# Fitting a minibinder to the surface of TrkA

The surface in question is a stretch of helices and neighboring loops, where nonpolar side chains sit among charged and polar ones. It belongs to TrkA, a Trk system potassium uptake protein from Clostridia.

Target sequence: MNIIVAGCGRLGAELAQILDSDGNHVAVIDRDKDAFKRLKSSFKGEFIEGIAFDKATLIKAGIEHADAVASTTNGDNTNIVTALIAKKKFKIPTIVARIYDPIRAEIYRKMGINTVSPTLWGANKIKDLICHPDLFRVSSFGSGEVEIIETEATAFLDGRHVRDIAIPSEINVVSIVRDGIALIPTHSTTFKKGDKIFIALTAFGKTKIKQMLMS

Starting binder, a 94-residue minibinder: MKLTDDQRVELADRMSDAIFDLPDELSDEQIDQAFDVLNDFVSIQNAEEMDEVVAKHKDSMGGSAEKLLTAIYNKDLDKAVEIFSDYVKKLAKQ

A model of the two together, with the target as the first chain:
Amino acid sequence: MNIIVAGCGRLGAELAQILDSDGNHVAVIDRDKDAFKRLKSSFKGEFIEGIAFDKATLIKAGIEHADAVASTTNGDNTNIVTALIAKKKFKIPTIVARIYDPIRAEIYRKMGINTVSPTLWGANKIKDLICHPDLFRVSSFGSGEVEIIETEATAFLDGRHVRDIAIPSEINVVSIVRDGIALIPTHSTTFKKGDKIFIALTAFGKTKIKQMLMS
Amino acid sequence: MKLTDDQRVELADRMSDAIFDLPDELSDEQIDQAFDVLNDFVSIQNAEEMDEVVAKHKDSMGGSAEKLLTAIYNKDLDKAVEIFSDYVKKLAKQ
């Protein structure tokens, strides 16, 4: 694939190197020539000094034939402007923008721009490990109304059925991993102490699971 | 007169903030239109593009299109942001 990475900060440099090592043709854009020092000597892609949303810079980076653009600078507005130029003026089929502000991120998803917030995601992950060390969030849906968590079956759950903890619309046991083997349970499936349990939960369901497991 | 790279980033940043200062007052279509104006004006590279961008946006912006171009050409970022902000406010009232 022909891929443009706008921004050569820590995120952009790491992304560019991963994409390059996977066999893609990568062009990296940064205003600061010194930013390219973050790229390892094994990097085979191109360095383009310039402003990420500058049309001449993007053309020099190959945007007229690019398959994807990743906008990864530290500035939400710069990332937004760059992504919109890629989408509207150059019709790039795959665009991902780093956007920290969740309100702005949602607006741009409606316009067909995929967004990520690595700092907010990392902060939430650290918070979860501090506040809920036994319930690891695996995935989140919508605005966080439903989560999938990973937990371990304690002695309390040993021998109990999935139906004993399932609550329609609130708690659904998605998978059990036992001795390295994953299964999709039924309501009659029994837990064994030490099982890895993957559970879809609402906020209410999470409260109920915590109450069930406190004993 | 060509803006420096830092001035262009500052202009794009401040014009973007003018749009987001009114997040509940603009429809998705109005936000799209406001960013279309923003992107066109910050991307101008030469005199031909100056004429094209003003002509493209004159129907929606009226005389403000030429005033915005003039402020950018004169490197008056405060004035450019003021003109664009006033345009966004008018757009929100439609």

Every structure here is modelled, and every effect on binding is a judgment computed from the modelled interface, with nothing measured. Each candidate is made from the best design so far, the incumbent, and compared with it. The first incumbent is the starting binder, which the calculation cannot place confidently on the target.

1. With R8Q, in the binder's first helix, predicted binding is essentially unchanged. A long, positive side chain becomes a neutral amide, but the binder still has no reliable placement, so there are no contacts to compare. The starting design stays.

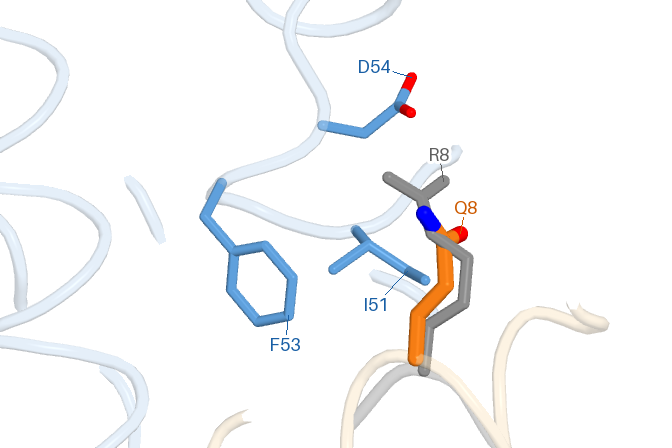
R8Q near target Ile51, Phe53 and Asp54, with the old side chain gray, the new one orange and target residues blue. Dashes in these pictures mark polar contacts in a single prediction; only those that persist from model to model count as bonds in the text.

2. D5K and V9F together are disfavored by the calculation. They reverse a charge and add aromatic bulk early in the first helix. Neither version docks convincingly, which leaves the decline unexplained.

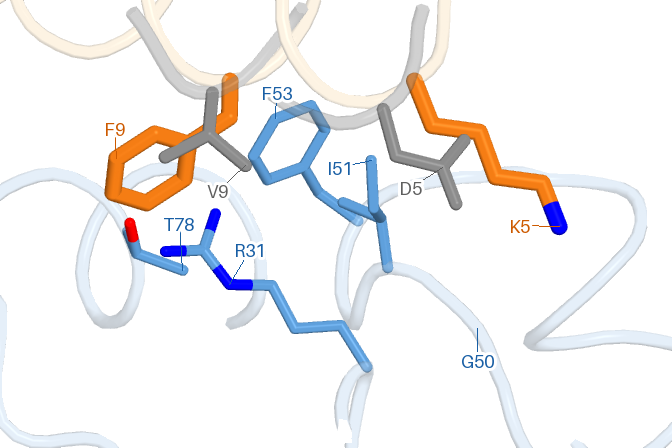
D5K and V9F near target Arg31, Ile51, Phe53 and Thr78.

3. The next candidate combines F20K, D32H and L38M, and predicted binding is reduced. The first helix trades an aromatic ring for a positive charge, while the second loses an acid and gains a flexible methionine. With the placement still uncertain, no contact accounts for the result.

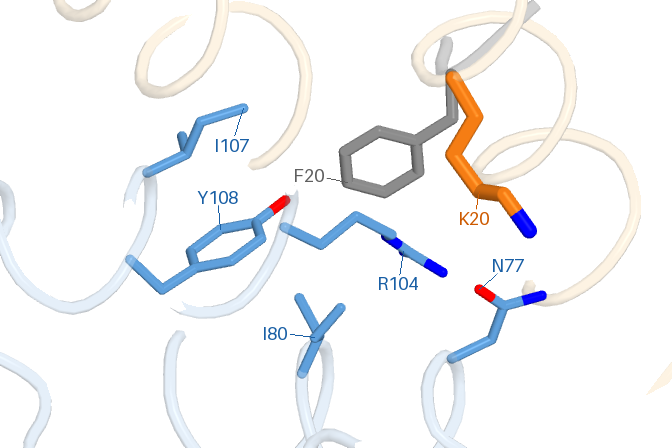
F20K near target Ile80, Arg104, Ile107 and Tyr108.

4. R8F, S16T and F20M give a large improvement in predicted binding. A confident complex appears, with all three first-helix residues against the target. Binder Phe8 lies on target Ile51, Phe53 and Asp54, Thr16 meets target Asn77, and Met20 settles against target Arg104, Ile107 and Tyr108. A ring plausibly suits the largely nonpolar loop patch better than arginine or glutamine, and methionine may adapt to its site better than rigid phenylalanine. The credit cannot be divided, and all three edits enter the new incumbent.

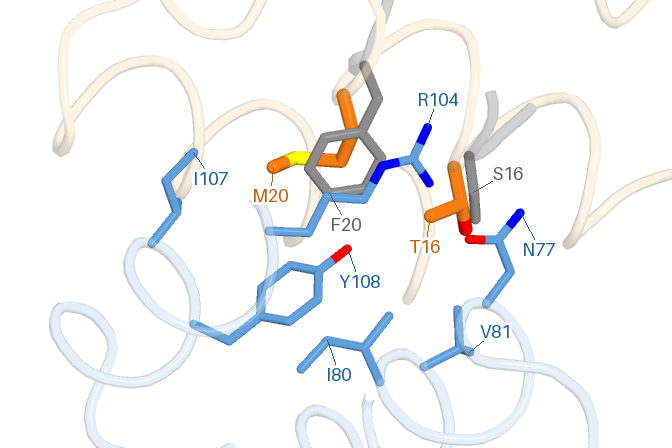
S16T and F20M beside target Asn77, Arg104, Ile107 and Tyr108.

5. D17P, D21N and S43N are strongly disfavored. In the incumbent, binder Asp17 hydrogen-bonds to target Asn77 and joins Asp21 in salt bridges to target Arg104, while Ser43 on the second helix touches target Lys89. The candidate has no dependable placement. Removing the acids that face the arginine is a likely cause, as is putting proline inside a helix, though neither is tested alone.

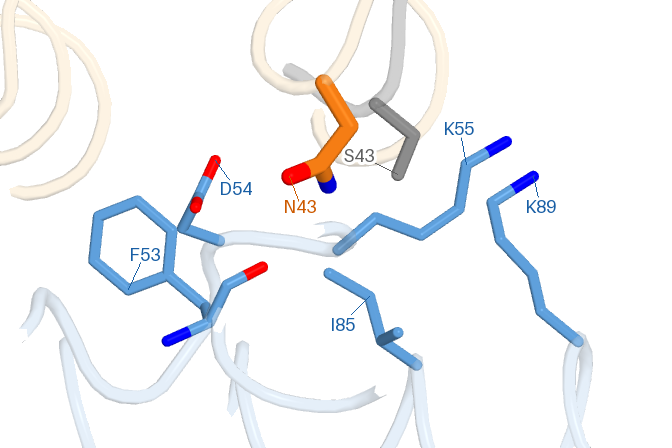
S43N laid onto the incumbent's pose, near target Asp54, Lys55, Ile85 and Lys89.

6. I31M alone sharply reduces predicted binding. Binder Ile31, in the second helix, rests against target Ile107 and Met111, and with methionine the complex is no longer confidently modelled. Both side chains are nonpolar, so isoleucine's compact, branched shape seems to matter.

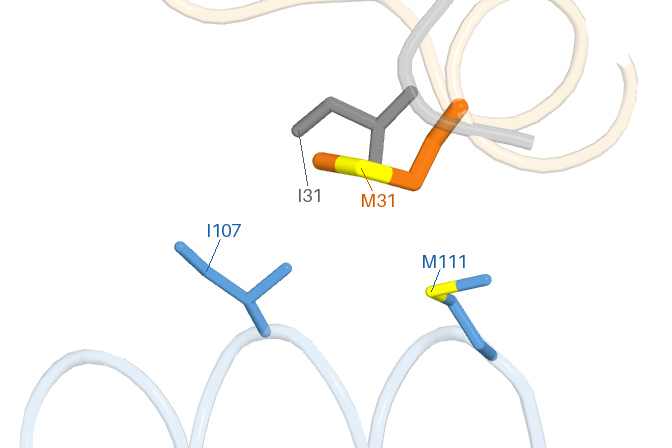
I31M beside target Ile107 and Met111.

7. With D28E, F35W and Q45Y, predicted binding falls steeply. Binder Asp28 only grazes target Lys110, but Phe35 nestles among target Ile80, Leu84, Tyr108 and Met111, and Gln45, in a loop, leans on target Lys55. The edited binder finds no convincing position. Tryptophan may overfill the nonpolar site, but the tyrosine could also be responsible.

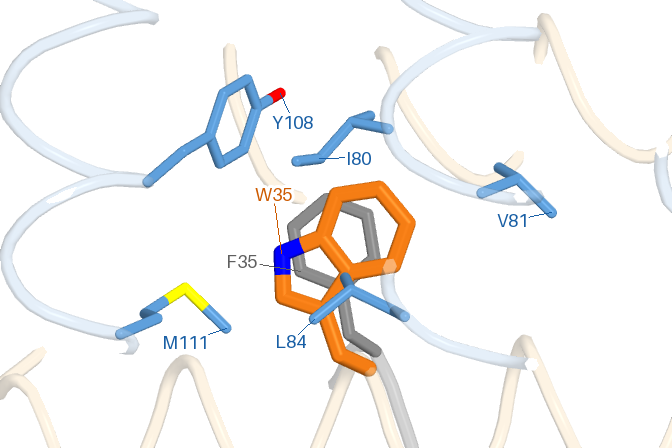
F35W among target Ile80, Val81, Leu84, Tyr108 and Met111.

8. The calculation strongly disfavors E49F. Binder Glu49, in the third helix, forms a salt bridge with target Lys55. Phenylalanine cannot make that pairing, and the placement becomes uncertain, suggesting that the acid helps secure this edge of the interface.

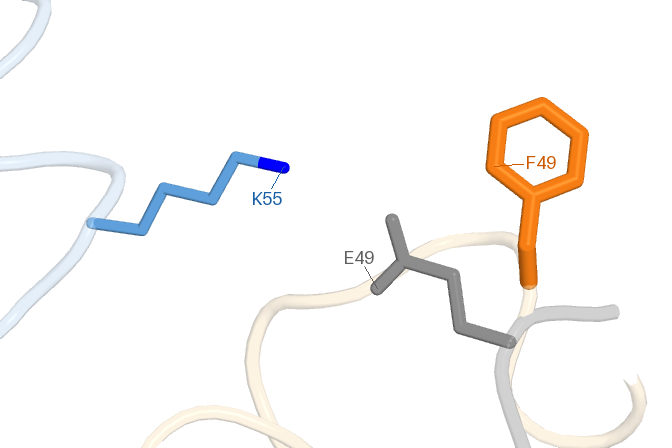
E49F near target Lys55.

9. D13E and I31L bring a large drop in predicted binding. Binder Asp13 sits against target Asn77 and hydrogen-bonds to it, partly through backbone, while Ile31 covers target Ile107 and Met111. No reliable complex remains. Glutamate may be too long for the close polar fit, and leucine, like methionine, lacks isoleucine's branch next to the backbone. Either edit could be the cause.

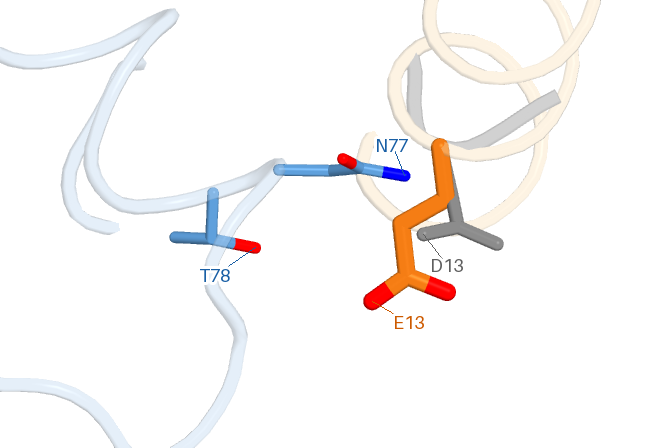
D13E laid onto the incumbent's pose, beside target Asn77 and Thr78.

10. Q45E, on its own, is heavily disfavored. Binder Gln45 touches target Lys55, so an acid might seem a natural partner, yet the calculation can no longer place the binder with confidence. Nearby target Asp54 could repel the glutamate, but the contacts do not settle the matter.

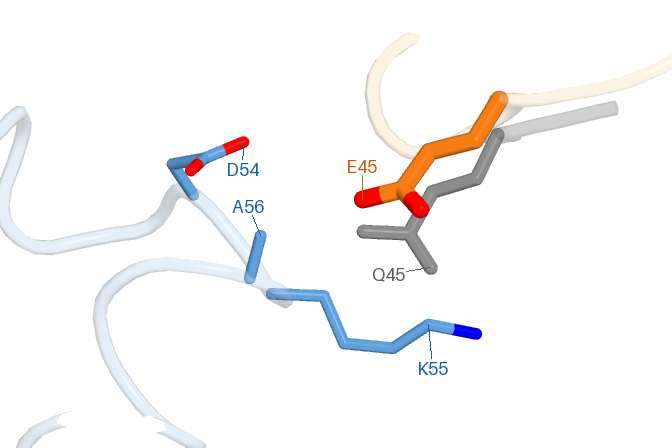
Q45E laid onto the incumbent's pose, near target Asp54, Lys55 and Ala56.

11. D13N and Q45D greatly improve predicted binding. Binder Asn13 keeps the close fit and backbone hydrogen bond with target Asn77, though aspartate's other hydrogen bonding is lost. Asp45 adds a salt bridge to the existing contact with target Lys55. Elsewhere, binder Val9 now reaches target Phe53, and Ser43 gains a backbone hydrogen bond with Lys55. Given the glutamate result, a shorter acid may position the charge better, although Asn13 could share the credit. Both edits pass into the new incumbent.

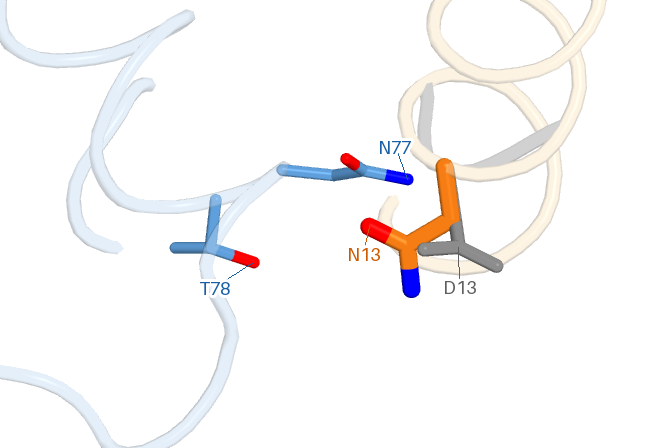
D13N beside target Asn77 and Thr78.

12. For D6N, M20K and S43G, predicted binding is much reduced. The edits neutralize binder Asp6, which pairs with target Arg31, replace Met20 at target Arg104, Ile107 and Tyr108, and strip the side chain from Ser43, which meets target Lys55 and Lys89. The docking becomes unreliable. Lysine seems ill suited to a partly nonpolar site beside an arginine, but the lost acid or a glycine-loosened helix could also contribute.

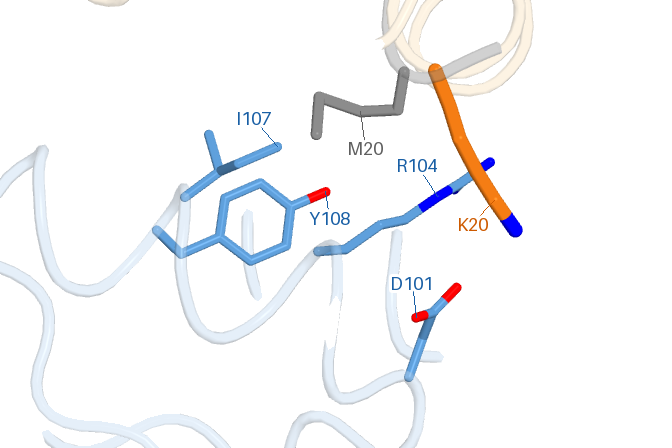
M20K laid onto the incumbent's pose, near target Arg104, Ile107 and Tyr108.

13. D5N, V9E and D45E are disfavored by a wide margin. The complex is still confidently modelled, with binder Asn5 touching target Ile51 as aspartate did. Glu9 turns valine's contact with target Arg31 into a salt bridge, but sets a charge against nonpolar Ile51 and Phe53. Glu45 hydrogen-bonds to the backbone of target Ala56, yet loses the Lys55 salt bridge and sits near negative Asp54. The binder also gives up Phe8's contact with Ile51, Asp21's salt bridge to Arg104 and Ser43's backbone hydrogen bond with Lys55. These losses appear to outweigh the new bonds.

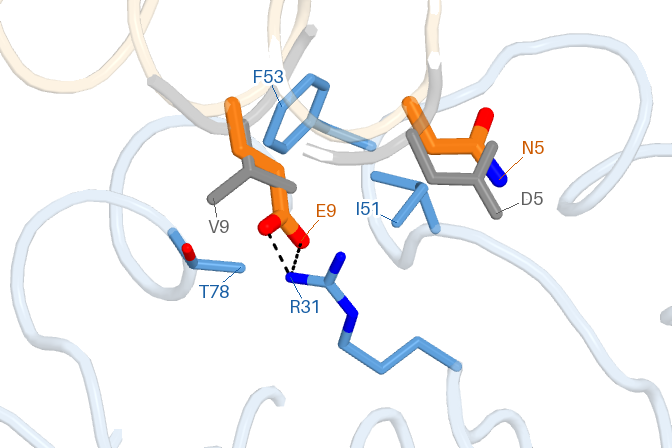
D5N and V9E beside target Arg31, Ile51 and Phe53.

14. D5M, A12W and M20I cut predicted binding substantially. In the incumbent, binder Asp5 touches target Ile51, little Ala12 lies against target Phe53, and Met20 meets target Arg104, Ile107 and Tyr108. The candidate cannot be placed reliably. There may be no room for tryptophan, or isoleucine may lack methionine's reach and flexibility.

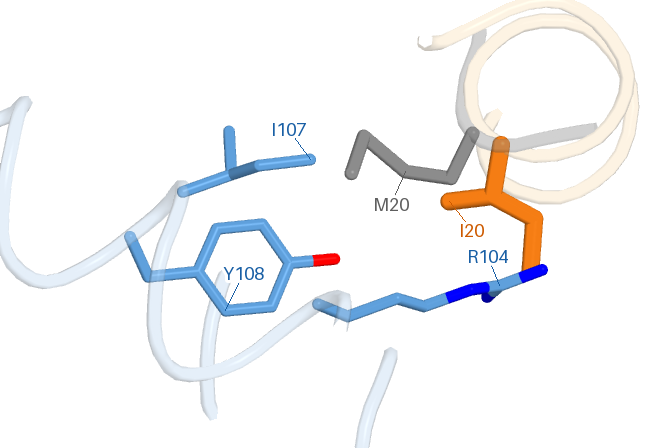
M20I laid onto the incumbent's pose, near target Arg104, Ile107 and Tyr108.

15. N39V is favored by the calculation. In the second helix, binder Asn39 touched only target Ile85, whereas valine contacts Leu84, Ile85, Lys88 and Lys89. A nonpolar side chain probably suits this patch, including the hydrocarbon stems of the lysines, better than an amide. The gain comes even though binder Val9 loses touch with target Arg31, and Ser43 with Lys89. This candidate becomes the incumbent.

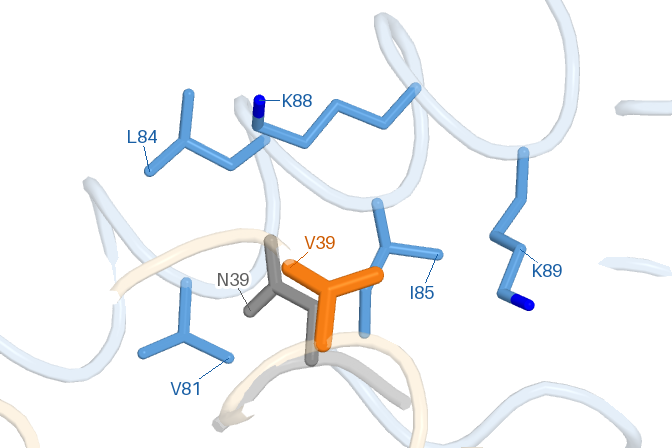
N39V among target Leu84, Ile85, Lys88 and Lys89.

16. D28E leaves predicted binding about the same. Binder Asp28 hardly reaches target Lys110, while the longer glutamate lies against it and forms a salt bridge. At this edge, the pairing may merely offset the cost of shedding water and restraining flexible side chains. The incumbent keeps Asp28.

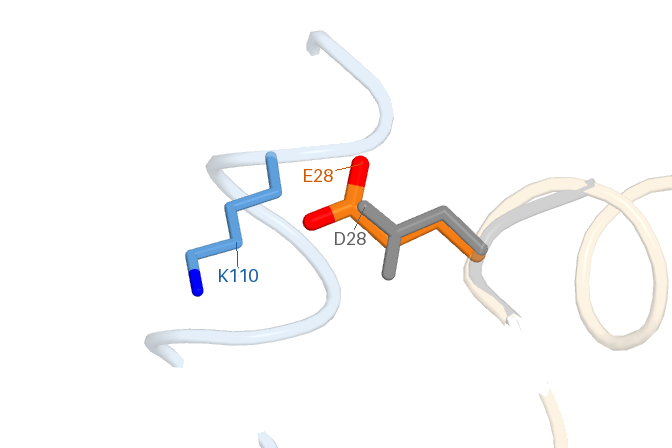
D28E beside target Lys110.

17. With D17W, D28E and F35V, predicted binding is greatly reduced. Binder Asp17 had bonded to target Asn77 and Arg104, Asp28 had brushed Lys110, and Phe35 had covered Leu84, Tyr108 and Met111. The placement is now uncertain. Since D28E alone made little difference, suspicion falls on the lost acid at 17, the much smaller side chain at 35, or both.

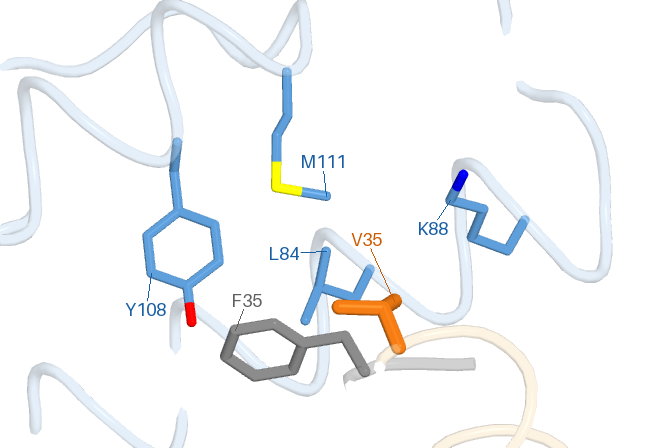
F35V near target Leu84, Tyr108 and Met111.

The best design overall is candidate 15, carrying R8F, D13N, S16T, F20M, N39V and Q45D. It has a confidently modelled interface, and its predicted binding is far better than the starting binder's.

Final sequence: MKLTDDQFVELANRMTDAIMDLPDELSDEQIDQAFDVLVDFVSIDNAEEMDEVVAKHKDSMGGSAEKLLTAIYNKDLDKAVEIFSDYVKKLAKQ

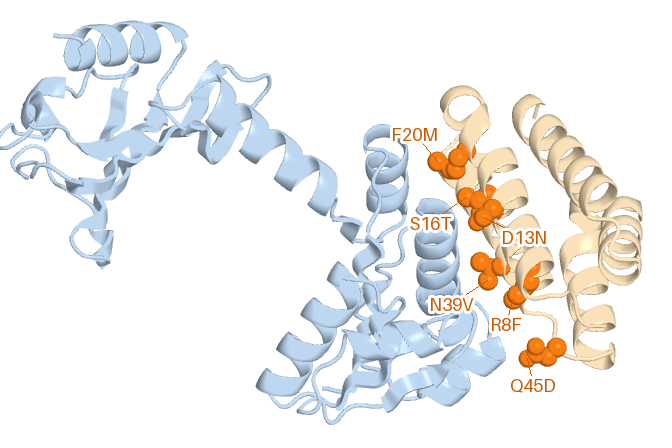
The whole final complex, with the target pale blue, the binder pale orange and side chains that differ from the start as orange spheres.

What does this target want? The predictions favor nonpolar side chains of closely matched shape. On the binder's first helix, Phe8, Val9 and Ala12 cover the target's Ile51 and Phe53 patch, and Met20 meets Ile107 and Tyr108. On the second, Ile31, Phe35 and Val39 span the surface from Ile107 and Met111 to Leu84 and Ile85. Single edits support Ile31 and Val39, while the others rest on combined edits.

The predictions also favor compact polar residues around target Asn77, namely binder Asn13, Thr16 and Asp17, and acids facing the target's positive charges. Binder Asp6 pairs with Arg31, Asp17 and Asp21 with Arg104, Asp32 and Asp36 with Lys88, Asp40 with Lys89, and Asp45 and Glu49 with Lys55. Reach seems to matter at position 45, where aspartate pairs with the lysine despite also lying near target Asp54.

The calculations argue against glutamate at 45, methionine at 31 and phenylalanine in place of Glu49. More tentatively, they discourage lysine at 20, extra bulk at 12, resizing Phe35 and removing Asp17. An added salt bridge, as at position 28, need not improve predicted binding.